Mutating a minibinder against chorismate lyase

The target was chorismate lyase from Pseudidiomarina: MLGNELPAEWNALEWAVQATVTHWQLAVKHPPQLEVLGCQVSRWMPHFSWCESGESLWLLQQLNDVYWLSEFRHAPTKELPATSNWRGLRLQRFSAQGQIIEVHHSPHHPQQLESFLKLRHPLRKPKMMELSHGRFYMSLQNPTEEVFIYQRAEGTLLVSAKQK

The binder started as: MKKKLLMVMINEYEDDEDGEYIPITIVEVYRTDDGKIIVEETPMRVRYEDLDEVEAELDALLEI

Structure prediction before any mutation:
């Protein structure tokens, strides 16, 4: 029940639902205020806002007057292979105006991610910073990438941003 | 009436039946000349090895 009731004024049209994720198109004239979802809103990038609660990660993409909201509720049930993709299972790829935003669910703890990247991808020059308890920011180079990291009880959600 | 592609999303879903294919939905959001928003959804199942090609094709559409 928590976080699954959206303000009526957002006129949300639900169009994709799974156990782990729901996507909406919003029909509003002004940017919706994510704070009404009861979480601390991060606005590190233009046209992209998100907030994390203990139950969900909410992502809002704004391009001009188009607003898209996604709720990522919990981890996939399958354990991912320990192979090539340090980010884990991708849930969404969003592409607009030369910017690529991806959401992944990783089985790895944030400290494991940093250690792995420093060992296996030193040329990416990973630099991690804790923003608050369980919330991290990591910058990467070659190519430039910003990763926002949310530790959960059953894994880690990653929001990564790249330029094309 | 012409339309301009504004953004593309690829939503990926878990599937317990086949580890080789994943179900995805491609969402293309357009703006028409008169300012309307059109959303086109294309559900499909793709191989993991084909995702990079799909991404490149969609990104190329955004650059037009």
């Amino acid at each position: 029940m928590l976080g699954n009731e959206l303000p009526a004024e957002w006129n949300a049209l639900e169009w994709a639902v799974q156990a782990t994720v729901t996507h909406w198109q919003l029909a509003v004239k002004h940017p919706p205020q994510l704070e009404v979802l009861g979480c601390q809103v991060s606005r590190w990038m233009p046209h992209f806002s998100w907030c994390e609660s203990g139950e969900s990660l909410w992502l809002l993409q704004q391009l001009n007057d188009v607003y898209w909201l996604s709720e990522f509720r919990h981890a996939p049930t399958k354990e991912l292979p320990a192979t090539s993709n340090w980010r884990g299972l991708r849930l969404q790829r969003f592409s607009a105006q030369g910017q690529i935003i991806e959401v992944h669910h990783s089985p790895h703890h944030p400290q494991q991610l940093e250690s792995f990247l420093k060992l296996r991808h030193p040329l990416r020059k990973p630099k991690m910073m804790e923003l608050s308890h369980g919330r991290f920011y990591m910058s990467l180079q070659n190519p430039t990438e910003e990763v926002f990291i949310y530790q959960r009880a059953e894994g880690t959600l990653l929001v990564s941003a790249k330029q094309k | 009436m012409k339309k301009k592609l504004l953004m593309v999303m690829i939503n990926e879903y878990e599937d317990d039946e086949d580890g080789e294919y994943i179900p995805i939905t491609i969402v293309e959001v357009y703006r028409t000349d008169d300012g309307k928003i059109i959303v086109e959804e294309t559900p499909m199942r793709v191989r993991y090895e084909d995702l990079d090609e799909v991404e490149a094709e969609l990104d190329a559409l955004l650059e037009i």

All structures and binding effects here were computed, and none was tested by experiment.

The first mutant carried M7R and V8A in the binder's first strand. M7 had rested against target L63, F94 and A96, while V8 hydrogen-bonded to target S95, backbone to backbone. Predicted binding was far weaker. No reliable bound arrangement emerged, plausibly because arginine brought charge into a hydrophobic patch.

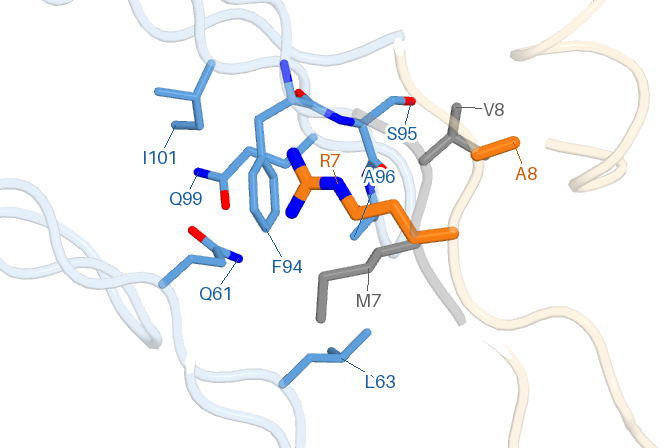
M7R and V8A overlaid on the earlier pose near target L63, F94, S95 and A96, with old side chains gray, new ones orange and target residues blue. Only one of the repeated predictions is pictured each time, with dashes for its possible hydrogen bonds; the discussion ignores those that don't recur across predictions.

Y13W altered a loop residue touching target Q18 and V21, and V27P a second-strand residue touching target W68. The pair was predicted to weaken binding greatly. Tryptophan kept only Q18, and proline met target W15 instead of W68. Lacking a backbone NH, proline may also have disturbed the strand.

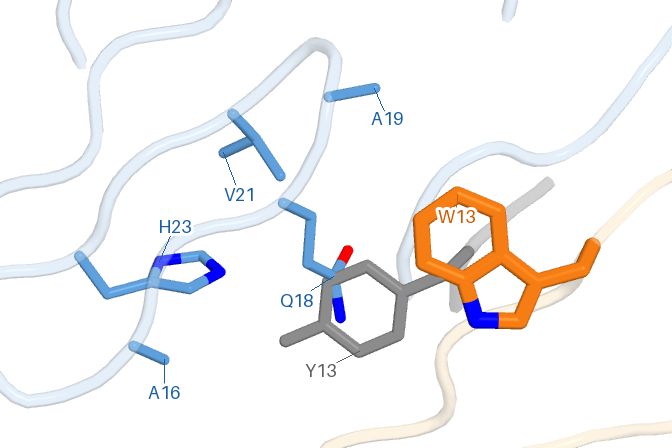
Y13W beside target Q18, V21 and H23.

L6M, M7R and I10M came next. L6 had shared target L63 with M7, and I10 had paired with the backbone of target R93. This was a much poorer predicted binder. It could not be placed reliably, and suspicion again fell on arginine, though that mutation was never tested alone.

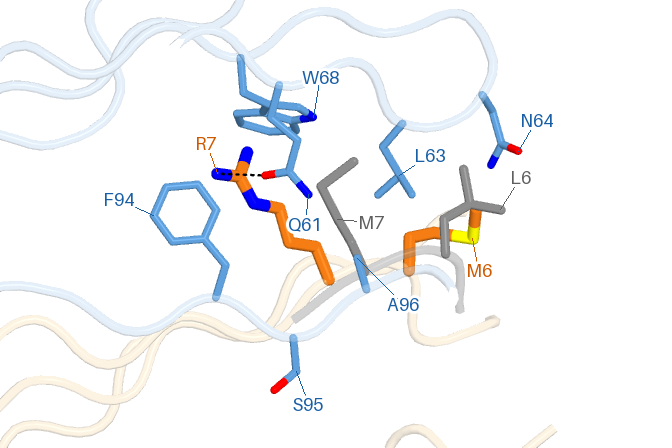
M7R and L6M near target L63, F94 and A96.

E12I, paired with Y13G, replaced a first-strand glutamate that formed a salt bridge with target R90 and a backbone hydrogen bond with target L91. Predicted binding was weaker. Isoleucine kept the backbone bond and binder D52 picked up R90, but glycine only grazed target Q18, suggesting that the missing ring was costly.

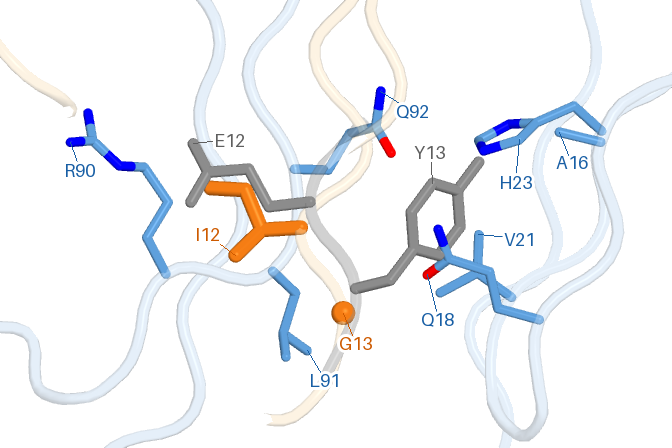
E12I and Y13G with target Q18, V21, R90 and L91.

E12D shortened that same glutamate, while E41Q neutralized a third-strand residue lying against target W15. Predicted binding was essentially unchanged, and the starting design remained the baseline. Aspartate still bridged to target R90 and glutamine still reached W15, which probably made both tolerable.

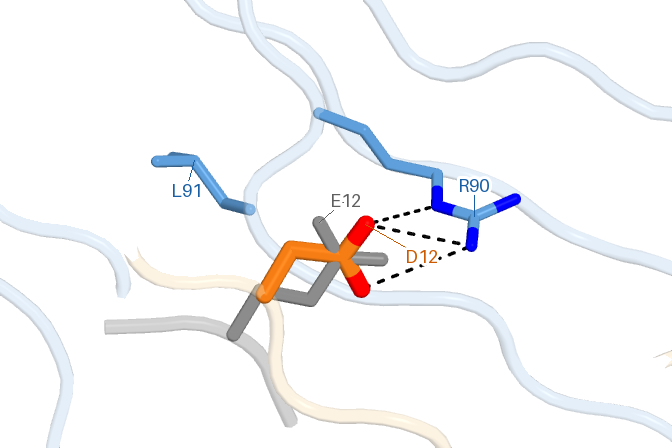
E12D beside target R90 and L91.

E12R and E41N revisited those contacts with target R90 and W15. The result was a far poorer predicted binder. Arginine kept the backbone bond but lay against target L89, perhaps repelled by R90, and the shorter asparagine scarcely reached W15.

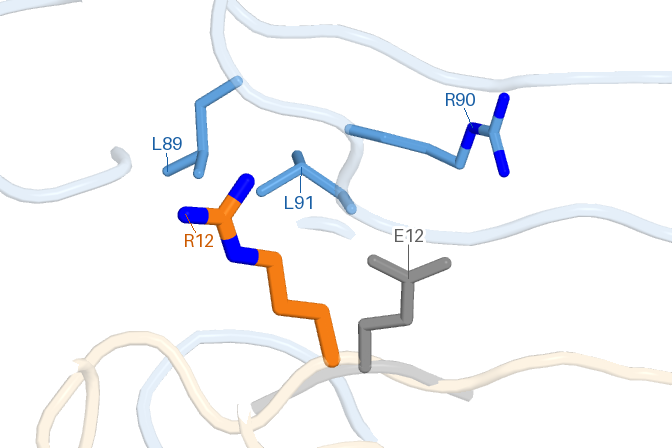
E12R with target L89, R90 and L91.

V39R replaced a third-strand valine touching target W68, and E63Q a loop glutamate salt-bridged to target K164. Together they were predicted to weaken binding. Arginine met target W15 instead of W68, and glutamine found no lasting partner. Either loss could have been responsible.

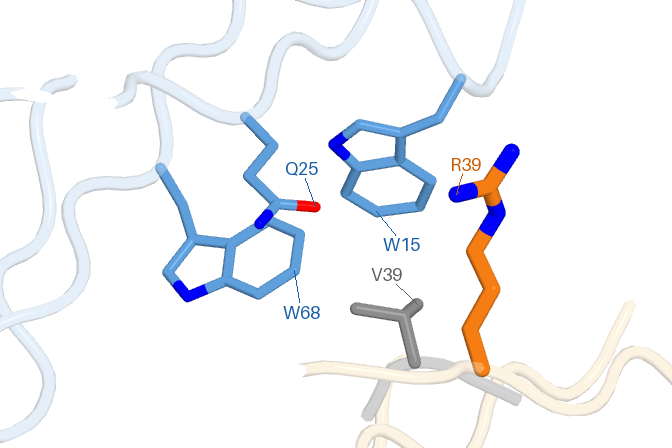
V39R among target W15, Q25 and W68.

M7A trimmed the side chain facing target L63, F94 and A96, while V39I enlarged the one facing target W68. Predicted binding was stronger, and this mutant became the baseline. Both positions kept their partners, so the contacts alone did not explain the gain; a better hydrophobic fit was one possibility.

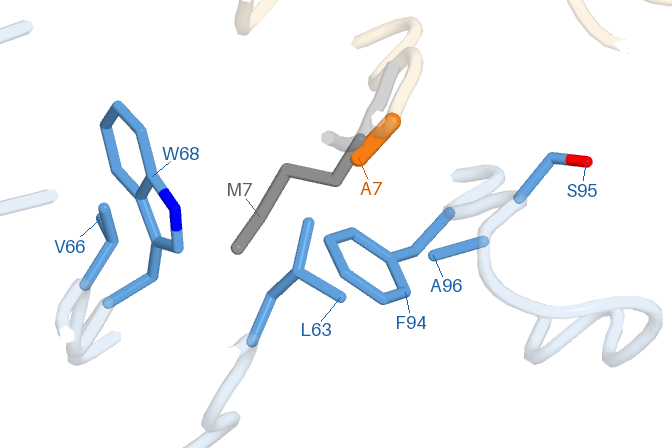
M7A facing target L63, F94 and A96.

I10T and E12V changed residues paired with the backbone of target R93 and L91, with E12 also bridging to target R90. They were predicted to strengthen binding and were carried forward. Both backbone bonds survived, and valine lay against R90 and L91 without the salt bridge. Binder D15 gained a salt bridge and E17 a backbone hydrogen bond to target K78, while binder I22 reached target L80, so the benefit may have been indirect.

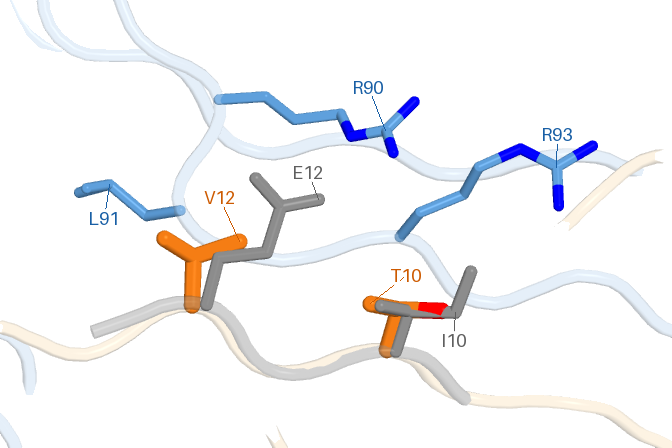
E12V and I10T along target R90, L91 and R93.

V12E reversed one of those mutations, alongside E14T and Y48Q. Loop residue E14 had contacted target P76, T77 and K78, and helix residue Y48 had engaged target T83, G88, L89 and R90. Predicted binding stayed about level, so the baseline stood. The R90 salt bridge returned, threonine touched L89, and glutamine made no persistent contact. The restored bridge may have offset the losses.

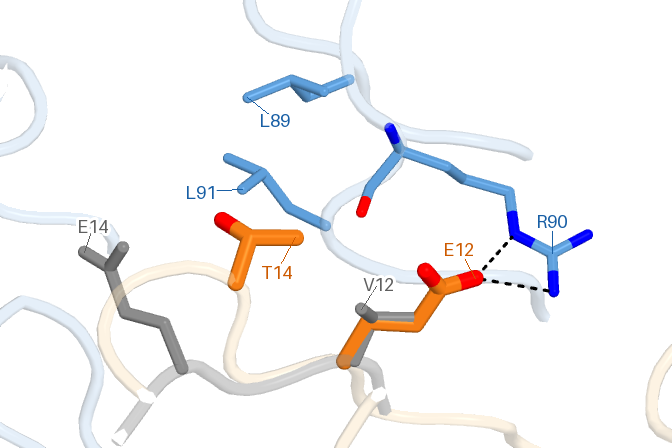
E14T and V12E near target L89, R90 and L91, with the old binder overlaid on the new pose.

M9A shortened a first-strand methionine contacting target W68, Q92 and F94, and E17G changed a loop residue bonded to target K78. Predicted binding was much weaker. Alanine retained only F94, glycine hardly met K78, and binder E14 lost its bonds to the target backbone. Poorer burial and a looser loop were both plausible causes.

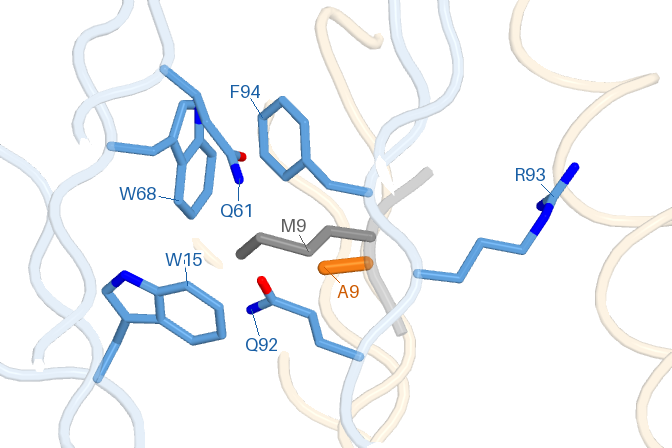
M9A near target W68, Q92 and F94.

D15H and E17P altered two partners of target K78, while Y48I replaced the ring against target T83, L89 and R90. This made a poorer predicted binder. Histidine and proline touched target L89 and P81, respectively, and isoleucine had no stable partner. Since losing Y48 had been tolerated in another combination, the lost K78 bonds seemed the likelier cause.

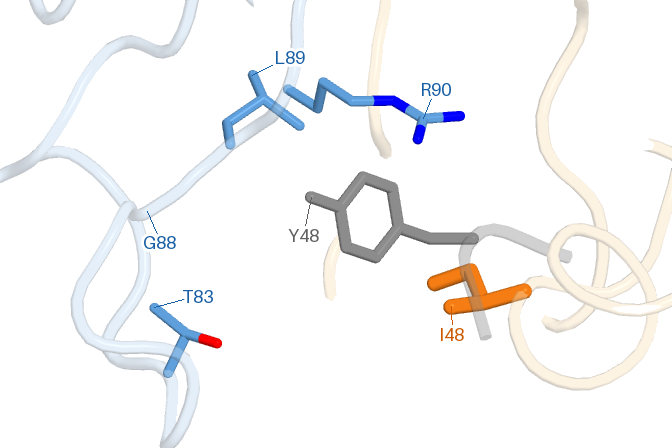
Y48I near target T83, G88, L89 and R90.

A7N changed the alanine against target F94, and D52E lengthened a helix residue salt-bridged to target R90. They were predicted to weaken binding severely. The binder's placement was uncertain, as with M7R, suggesting that polar groups suited position 7 poorly, although D52E could have contributed.

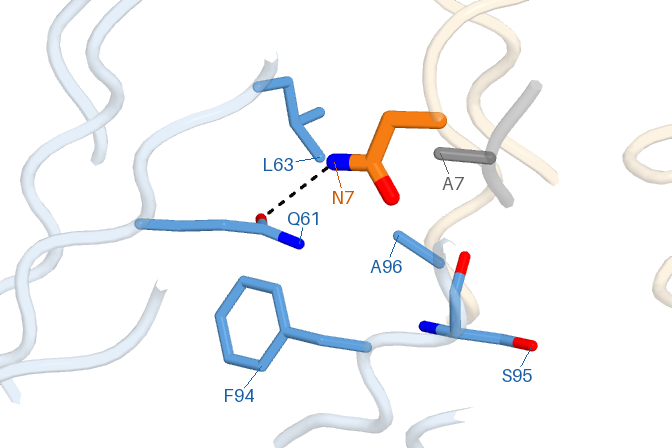
A7N near target L63, F94 and A96.

Y13L and Y21F accompanied another D52E. In the baseline, Y13 spanned target A16, Q18, V21 and H23, while second-strand Y21 brushed target K78. Predicted binding was far weaker. The binder shifted, leaving leucine against target L80 and the other two new residues without lasting contacts. Every mutant replacing Y13 had fared worse, consistent with tyrosine anchoring the loop.

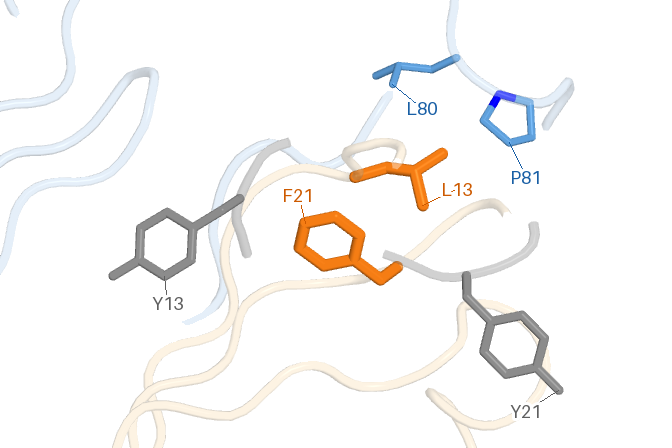
Y13L and Y21F near target L80 and P81, with the old binder overlaid on the new pose.

E41D shortened the residue on target W15, together with L51Q and D59E in the helix. L51 had skimmed target R90, and D59 had bonded to target R93 and S95. The mutant was a much poorer predicted binder. Glutamate preserved both bonds and glutamine still skimmed R90, but aspartate nearly lost W15, echoing E41N. That loss, or reduced contact from binder Y13 and E14, may have accounted for the drop.

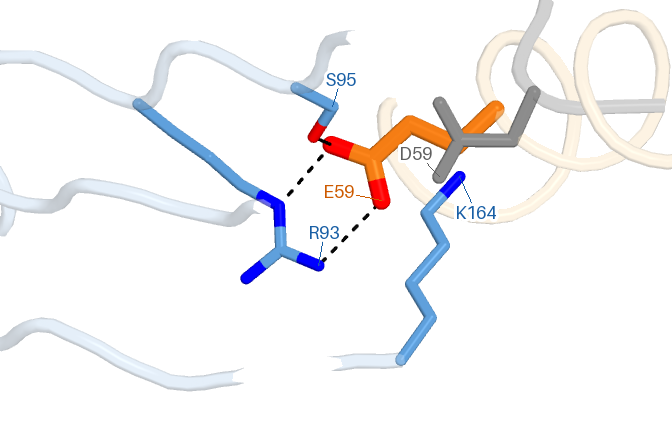
D59E with target R93, S95 and K164.

A7G, V29F and E41L changed one residue in each of three strands, where the old side chains touched target F94, L63 and W15, respectively. Predicted binding was stronger, and all three were kept. Glycine made only glancing contacts, while phenylalanine covered target L63, W68 and F94, perhaps using room freed at position 7. Leucine offered W15 a nonpolar partner, though no mutation could be credited separately.

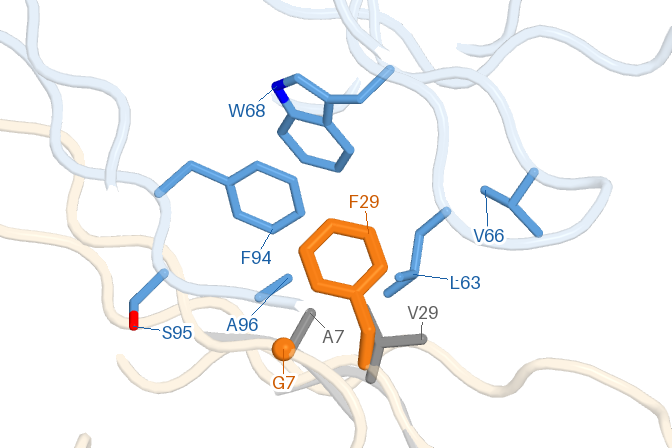
V29F and A7G near target L63, W68 and F94.

That mutant was the best overall and a far better predicted binder than the start, with a confidently modeled interface. It carried M7G, I10T, E12V, V29F, V39I and E41L: MKKKLLGVMTNVYEDDEDGEYIPITIVEFYRTDDGKIIIELTPMRVRYEDLDEVEAELDALLEI

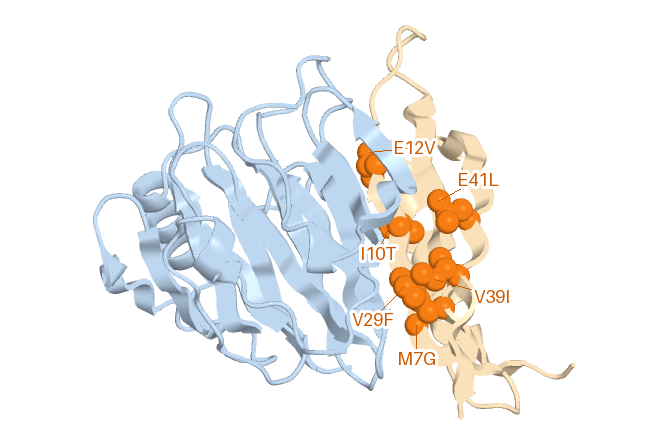
The final complex, with the target pale blue, the binder pale orange and side chains differing from the start as orange spheres.

For this target, the predictions favored a binder strand whose positions 8, 10 and 12 paired with the backbone of target S95, R93 and L91. Beside it, they favored hydrophobic side chains at binder positions 9, 27, 29, 39 and 41, covering target W15, L63, W68 and F94, with a small residue at 7. The preferred binder loop kept Y13 against target V21 and H23, and acidic residues at 14, 15 and 17 near target K78. Helix acids at binder positions 52, 55 and 59 complemented target R90 and R93.

The predictions disfavored binders with arginine at 7, 12 or 39, asparagine at 7, alanine at 9, proline at 27, a short polar residue at 41, or any tested replacement for Y13. Because mutations always came in groups, these single-position preferences remained inferences.